Designing a minibinder against YafP

A phenylalanine on a helix, flanked by a leucine and an aspartate, is the landmark of this site on YafP, a putative N-acetyltransferase from Lactobacillus brevis KB290. All structures and outcomes here are computed, and none has been tested at the bench.

Target sequence: MRLKTYEAKDLFDAYQLFRETVQKVNSHDYSPAQITAWLGPDTPAVQAKWQATLLDHQTYTAWQDDELVGFADMTSTGYLDRLYVSADHQGEGIGRELVTALEQAIPVSQYETAASITARPFFMAQGYQVIKQNTVVRDSVAMANFSMVKKANK

Starting binder, 78 residues: QKYKALALLKGTLEYLKELFASAKENKGNRKKHKRRASFFLKIFMVINSEKVEDFTEDEIEKLIERFEEYVEEEEKKQ

Predicted structure:
């Protein structure tokens, strides 16, 4: 497994991995209506917005040979925005390596994320702590997530 | 911001160059590369304020061919 900095050409693979992972992995903790709302419409306008933010944020891709197996991005303020690992490669340490690389690349006093029900145990294992449970509404569908923080090493 | 717009355009051109080179080497991948080319072309159209639905799939294919020609011409300048 090899980490690389995100490139514009990676969007097709990254966006597909996002949609597939939510459908296959997050569906264990969320209803079909919640999954549909999470994914949102699959349109060029949405895809262009993804490209813009993935290029603007610090974004790493994880590869096994020529297969994209994960990616994650973090804003310059230390907000971990997205983390997706292939459904076929869960439990292989890919998420840990992505998060570690992001935190090393962006030295801030406190890291933050909004973790799904699915991702909460993973972020706890990375040293994040829950500070609030939220109800988020998308397209009139309510979903739970968790605001989590991690204080940086001194 | 201007950096974001330039990066998106550059990414589209570089990816189309890769697809063109790959298509020459492996005919078995042509359908997969066509899907990728169409994906990035439609994003490029949105960035340039074009309405994707105003184009047929045949017109999209012709635009892909024009991008391939453009890439070939740019490579001759190097």
């Amino acid at each position: 497994m090899r980490l690389k900095t995100y490139e514009a050409k990676d969007l097709f693979d990254a966006y597909q991995l996002f949609r597939e992972t939510v459908q296959k992995v997050n569906s264990h903790d969320y209803s079909p209506a919640q999954i549909t709302a999470w994914l949102g419409p699959d349109t060029p306008a949405v895809q262009a917005k993804w490209q813009a933010t993935l290029l603007d944020h610090q974004t790493y891709t994880a590869w096994q040979d020529d297969e994209l197996v994960g990616f994650a991005d973090m804003t310059s303020t230390g907000y971990l925005d997205r983390l997706y690992v292939s459904a076929d490669h869960q439990g292989e340490g890919i998420g840990r390596e992505l998060v570690t690389a992001l935190e090393q690349a962006i030295p801030v006093s406190q890291y933050e994320t909004a973790a799904s029900i699915t991702a909460r145990p993973f972020f706890m294992a990375q040293g994040y702590q829950v500070i609030k449970q939220n109800t988020v509404v998308r397209d009139s569908v309510a979903m739970a997530n968790f605001s989590m923080v991690k204080k940086a090493n001194k | 911001q201007k950096y974001k717009a330039l990066a998106l355009l550059k990414g589209t051109l570089e990816y189309l160059k890769e697809l063109f080179a790959s298509a020459k080497e492996n005919k078995g991948n042509r359908k997969k590369h066509k899907r990728r080319a169409s994906f990035f072309l439609k994003i490029f159209m949105v960035i340039n304020s074009e309405k994707v639905e105003d184009f047929t799939e045949d017109e999209i294919e012709k635009l892909i061919e024009r991008f391939e020609e453009y890439v070939e011409e740019e490579e001759k300048k190097q």

That phenylalanine is the target's F12, and the site spans two helical stretches, A8 to Q16 and P44 to L55. Every mutation is in the binder, and each trial is built on and compared with the running best, initially the starting design.

Trial 1. In the binder's first helix, L8 rests against the target's Q51 and L55; in its second, F40 lies against the target's K9, L11 and F12. Is the binder with L8Q/F40Q predicted to be weaker or stronger?

Result: Much weaker, and the start stays the running best. The model cannot place the variant reliably. Two hydrophobic contacts probably suffer from turning polar, though their effects cannot be separated.

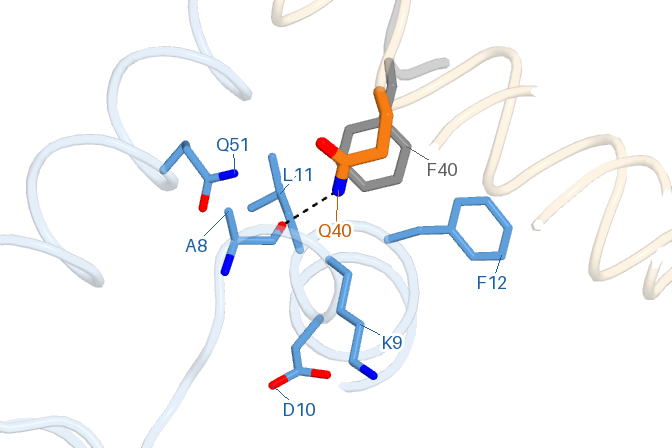
F40Q beside target residues A8 to F12 and Q51, with the old side chain gray, the new one orange and the target's residues blue. Here and below, any dashes link polar atoms that lie close in one sampled model; the description keeps to bonds found in a majority of the models.

Trial 2. On the binder's second helix, K42 touches the target's P44, and V46 touches P44 and A45. With K42R/V46I, is the binder predicted to become less sticky?

Result: Yes, less sticky, so both are dropped. No dependable binding arrangement emerges. Both mutations are conservative but add bulk, which may be unwelcome around the target's rigid proline.

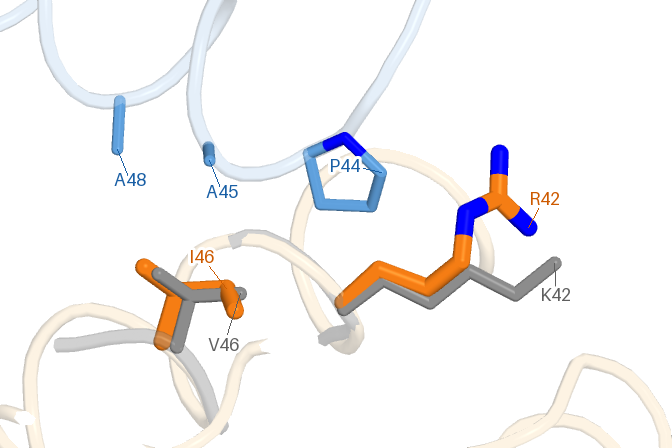
K42R/V46I beside the target's P44, A45 and A48.

Trial 3. The binder's K4, near its N-terminus, grazes the target's D56, while E18 in the first helix has no steady partner. F39 in the second helix meets the target's L11, F12 and Q47, and K42 meets P44. Is K4D/E18D/F39L/K42M deleterious to predicted binding?

Result: Yes, severely, and none is kept. The variant's placement is uncertain. Losing an aromatic ring, removing the lysine at 42 or putting an acid near the target's D56 could each contribute.

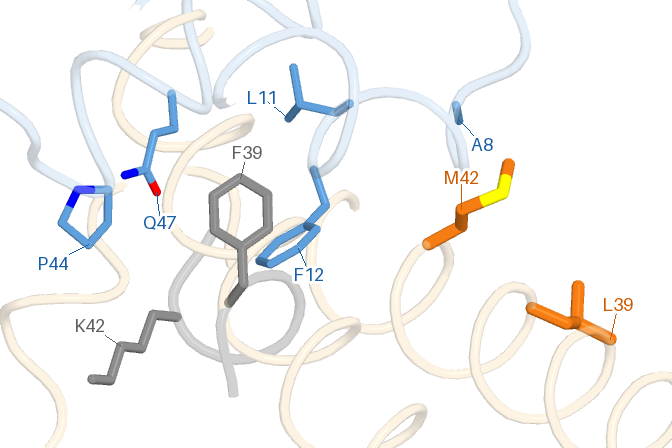
F39L/K42M, laid onto the earlier design's pose, with the target's A8, L11, F12, P44 and Q47.

Trial 4. If K42L alone were made, replacing the binder's lysine against the target's P44, would you expect a stronger or weaker binder?

Result: Much weaker in the prediction, with no reliable docking, so K42 stays. Arginine and methionine also appeared here in losing variants. Lysine's slim chain and charged tip may both matter, although its contact with P44 does not explain so large a loss.

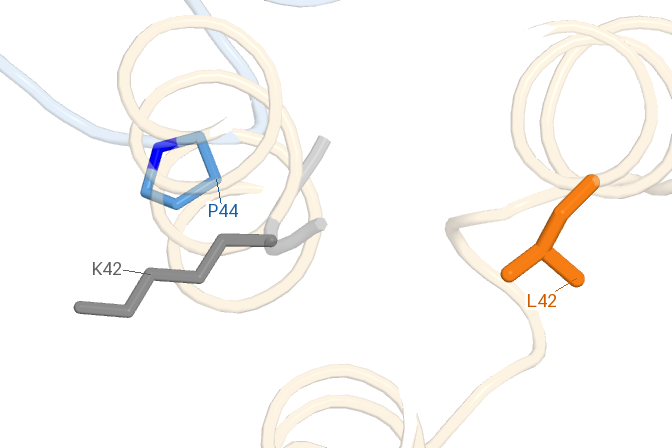
K42L, laid onto the earlier design's pose, beside the target's P44.

Trial 5. The binder's L8 touches the target's Q51 and L55, F40 touches K9, L11 and F12, and V52, in a binder loop, touches P44. What happens to predicted binding with L8D/F40Y/V52P?

Result: It goes up, and this becomes the running best. The binder's Y40 stays against the target's K9 and F12 and hydrogen-bonds to the backbone of K9, L11 and F12. Binder P52 keeps the P44 contact, while D8 has no steady partner. Tyrosine plausibly helps by adding a hydroxyl to a ring that already fits, but the mutation is not isolated.

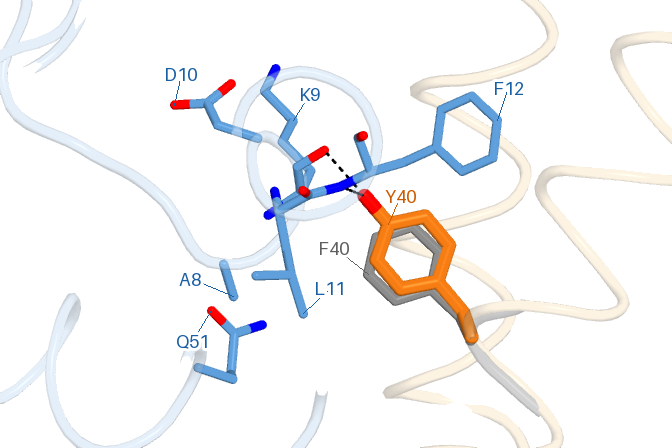
F40Y beside target residues A8 to F12 and Q51.

Trial 6. On the binder's second helix, R36 lies against the target's F12 and forms a salt bridge with D13, while I43 contacts Q47 and A48. Is the binder with R36Q/I43F predicted to be weaker or stronger?

Result: Far weaker, and both are discarded. The model finds no convincing fit. Glutamine cannot form the salt bridge, and phenylalanine may be too large for the space by the target's A48.

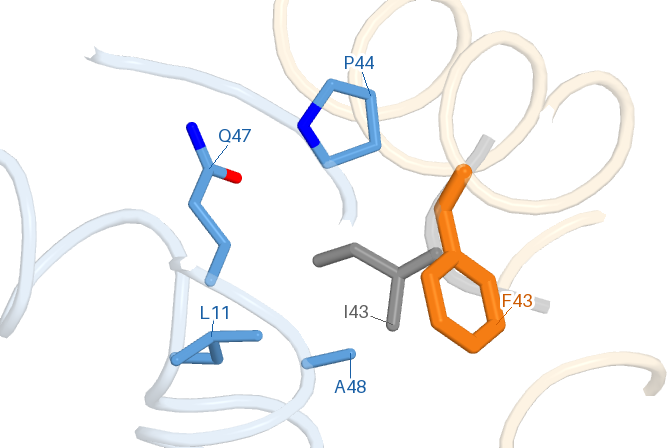
I43F beside the target's L11, P44, Q47 and A48.

Trial 7. The binder's Y15, in its first helix, currently has no steady contact, while F39 nestles among the target's L11, F12, Y15 and Q47. With Y15H/F39Y, is the binder predicted to become less sticky?

Result: Yes, much less, so neither is kept. The variant has no well-defined position on the target. An added hydroxyl at 39 may be costly if it is buried there without a hydrogen-bonding partner.

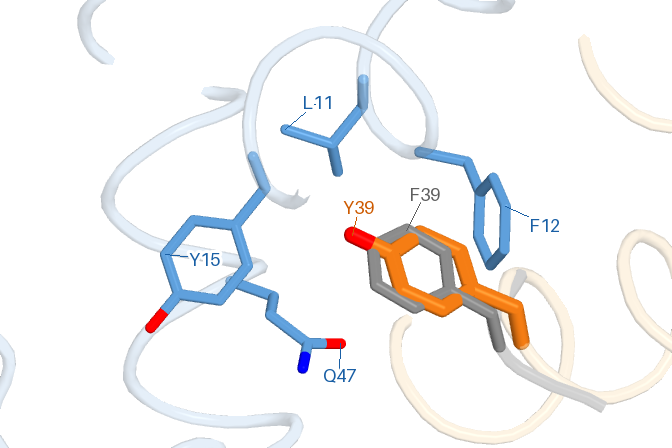
F39Y beside the target's L11, F12, Y15 and Q47.

Trial 8. The binder's A37 sits in the second helix without steadily touching the target. Is A37I deleterious to predicted binding?

Result: No; it is advantageous and joins the running best. I37 makes no steady contact either, but the binder's D8 now reaches the target's L55, its Y15 reaches K9, and its Y40 reaches L11. The effect seems indirect, perhaps through better packing of the binder's own helices.

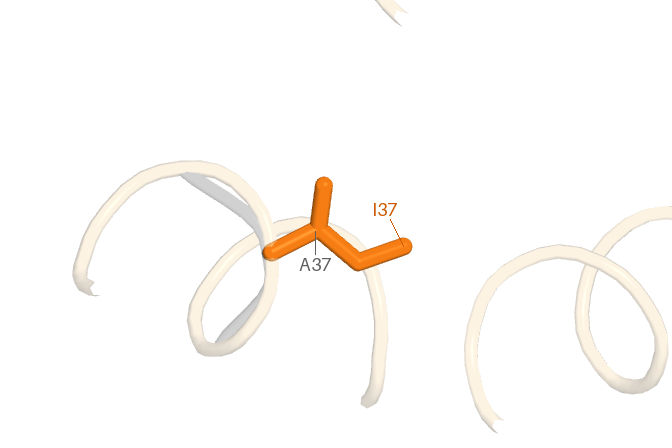
A37I, with no target residue close enough to be drawn.

Trial 9. The binder's Y15 touches the target's K9, and Y40 both touches and hydrogen-bonds to K9, L11 and F12. If Y15D/Y40W were made, would you expect a stronger or weaker binder?

Result: Far weaker in the model, and both are dropped. Binder W40 touches the target's A8, K9 and L11 but loses F12 and the backbone hydrogen bonds. Binder D15 makes no steady contact with K9 despite its opposite charge. The binder's I43 gains the target's P44, while D8 loses L55. The missing hydroxyl at 40 and the missing ring at 15 are both plausible causes.

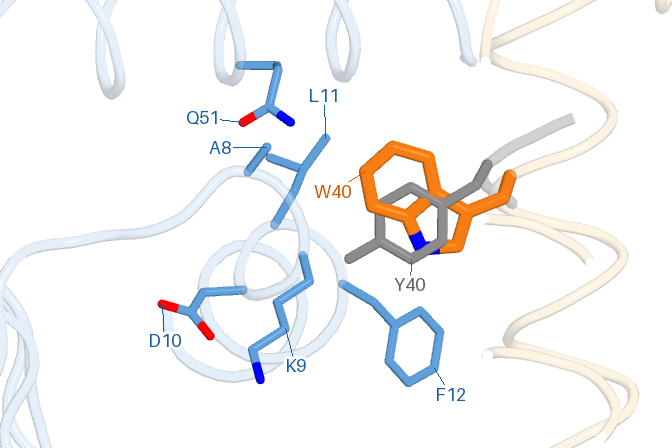
Y40W beside target residues A8 to F12 and Q51.

Trial 10. The binder's K4 now hydrogen-bonds to the backbone of the target's L55, and I43 touches Q47 and A48. Binder A7 in the first helix and Y70 in the third have no steady contacts. What happens to predicted binding with K4L/A7K/I43V/Y70W?

Result: It goes up, and all four are carried forward. Binder L4 lies against the target's Q51 and L55, V43 touches L11 and A48, and K7 and W70 remain off the interface. Leucine against leucine may be worth more than an exposed hydrogen bond, though no single mutation can be credited.

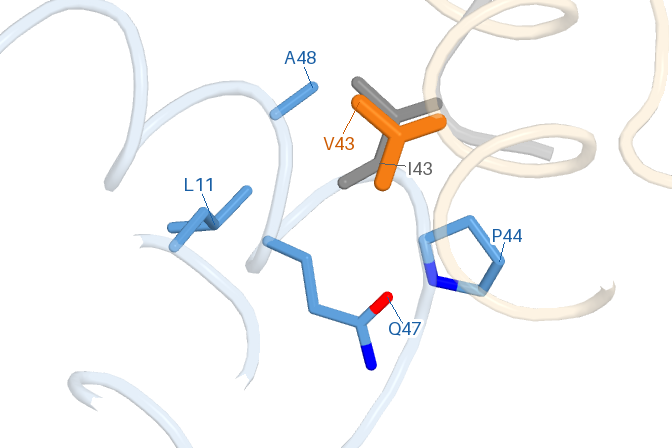
I43V beside the target's L11, P44, Q47 and A48.

Trial 11. The binder's K2 has no steady partner, and T12 in the first helix brushes the target's A8 and Q51. R35 in the second helix lies against the target's F12 and hydrogen-bonds to Q16. Is the binder with K2F/T12F/R35L predicted to be weaker or stronger?

Result: Much weaker, and the running best stands. Neither new phenylalanine finds a steady contact, and binder L35 only skims the target's F12, without the hydrogen bond. The binder shifts: its L19 meets the target's K9, while its D8 and Y15 lose their contacts. Lost reach at 35 or excess bulk at 12 could be responsible.

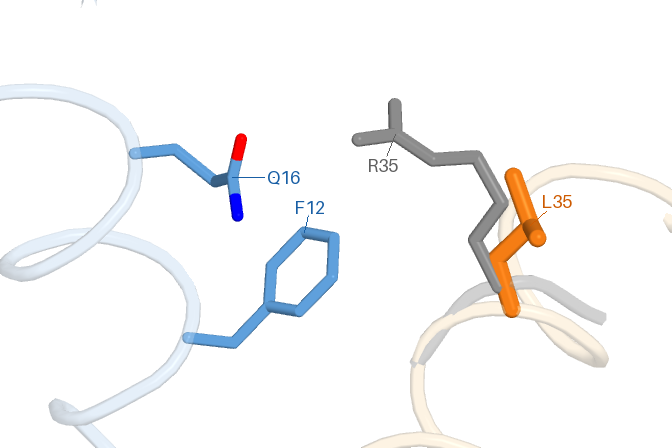
R35L beside the target's F12 and Q16.

Trial 12. The binder's Y3, near the N-terminus, lightly touches the target's A48 and A52, and its Y15 rests on K9. With Y3F/Y15H, is the binder predicted to become less sticky?

Result: No, about equally sticky, and the running best is unchanged. Binder F3 has no steady contact, while H15 keeps the target's K9. Histidine's tolerance here suggests that F39Y drove the loss in trial 7, although the surrounding sequence has since changed.

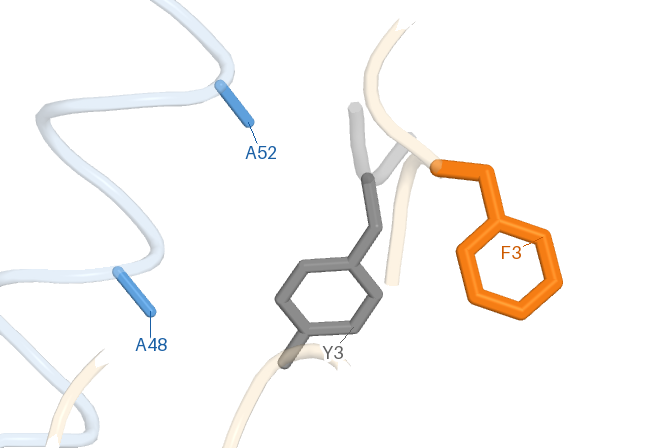
Y3F beside the target's A48 and A52.

Trial 13. The binder's R36 lies against the target's F12 and pairs with D13. Is R36A deleterious to predicted binding?

Result: Yes, deleterious, so R36 stays. Binder A36 still touches the target's F12, and binder K32 now does too, but the salt bridge is gone. That charge pair probably matters, which also fits the loss with glutamine in trial 6.

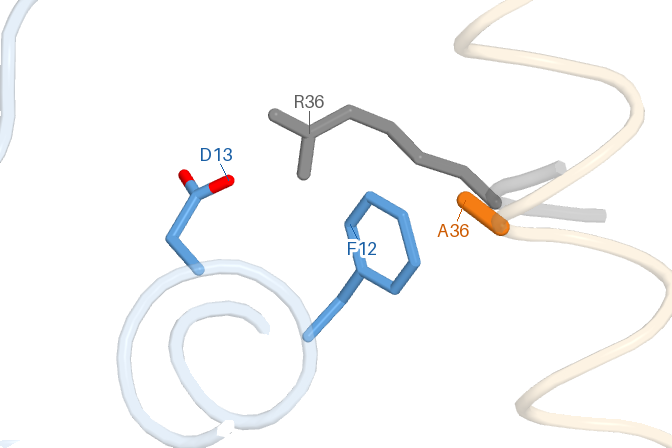
R36A beside the target's F12 and D13.

Trial 14. The binder's Q1 has no steady partner, and its T12 brushes the target's A8 and Q51. If Q1S/T12I were made, would you expect a stronger or weaker binder?

Result: Stronger in the prediction, and both are kept. Binder I12 settles against the target's A8, while S1 stays free. Isoleucine is branched like threonine but hydrophobic, and may fill a gap too small for the phenylalanine of trial 11. It is the likelier contributor, though untested alone.

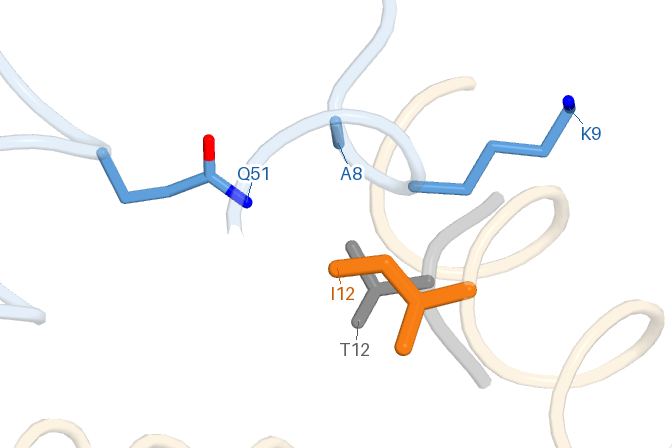
T12I beside the target's A8, K9 and Q51.

Trial 15. The binder's Y15 rests on the target's K9, and I47 in the second helix grazes A48. What happens to predicted binding with Y15I/I47Q?

Result: It falls sharply, and neither is kept. Binder I15 and Q47 retain the old contacts, but binder I12 loses the target's A8. That hardly explains the size of the drop. A flat ring may suit position 15 better, or glutamine at 47 may unsettle the binder's own packing.

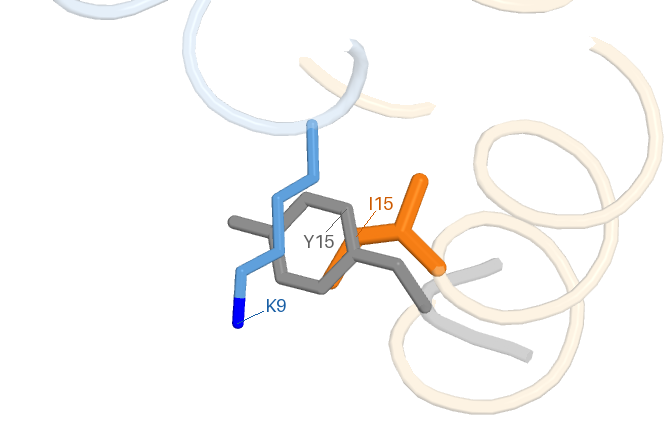
Y15I beside the target's K9.

Trial 16. The binder's L6, in the first helix, has no steady contact, and V43 touches the target's L11 and A48. Is the binder with L6I/V43I predicted to be weaker or stronger?

Result: Stronger, and this becomes the running best. The restored I43 touches the target's P44, Q47 and A48, while I6 stays off the interface. Isoleucine may fill this space more fully, so valine may simply have been tolerated in trial 10. Neither trial isolates position 43.

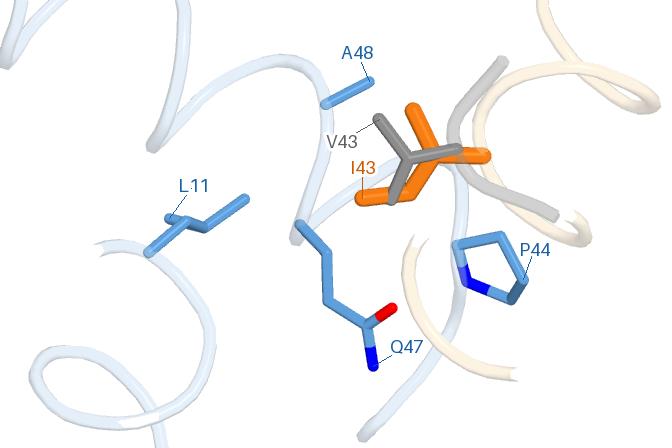
V43I beside the target's L11, P44, Q47 and A48.

The overall best comes from trial 16 and carries Q1S/K4L/L6I/A7K/L8D/T12I/A37I/F40Y/V52P/Y70W. It is predicted to bind far better than the start, with a confidently modelled interface.

Final binder: SKYLAIKDLKGILEYLKELFASAKENKGNRKKHKRRISFYLKIFMVINSEKPEDFTEDEIEKLIERFEEWVEEEEKKQ

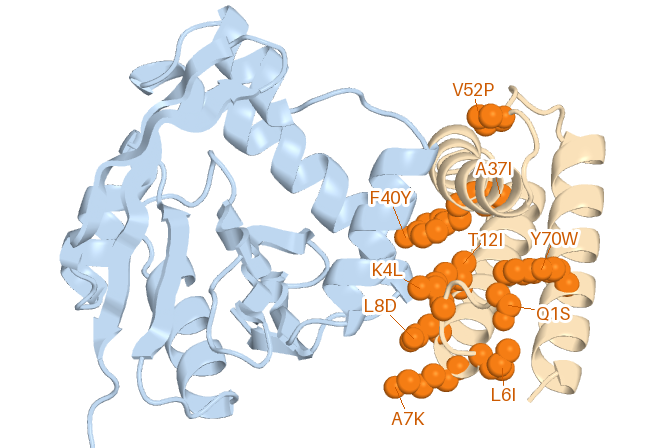
The whole final complex, with the target pale blue, the binder pale orange and side chains that differ from the start as orange spheres.

The predictions favor a binder whose second helix surrounds the target's F12 with R35, R36, F39 and Y40. Position 36 supplies a positive charge for the target's D13, position 39 a plain aromatic ring against L11 and F12, and position 40 a ring with a hydroxyl that reaches the backbone. Around the target's P44 to A48, they favor lysine at binder position 42 and compact nonpolar residues at 43, 46 and 52.

At the edges, the favored design sets binder Y3 against the target's A48 and Q51, hydrogen-bonded to the A48 backbone, L4 against Q51 and L55, and I12 against A8. A ring at binder position 15 suits the target's K9, and isoleucine at 37 helps without steady contact.

The predictions argue most directly against leucine at binder position 42 and alanine at 36. With less certainty, since these came in combinations, they disfavor large rings at 12 and 43, leucine at 35, and the tested replacements for F39 and Y40.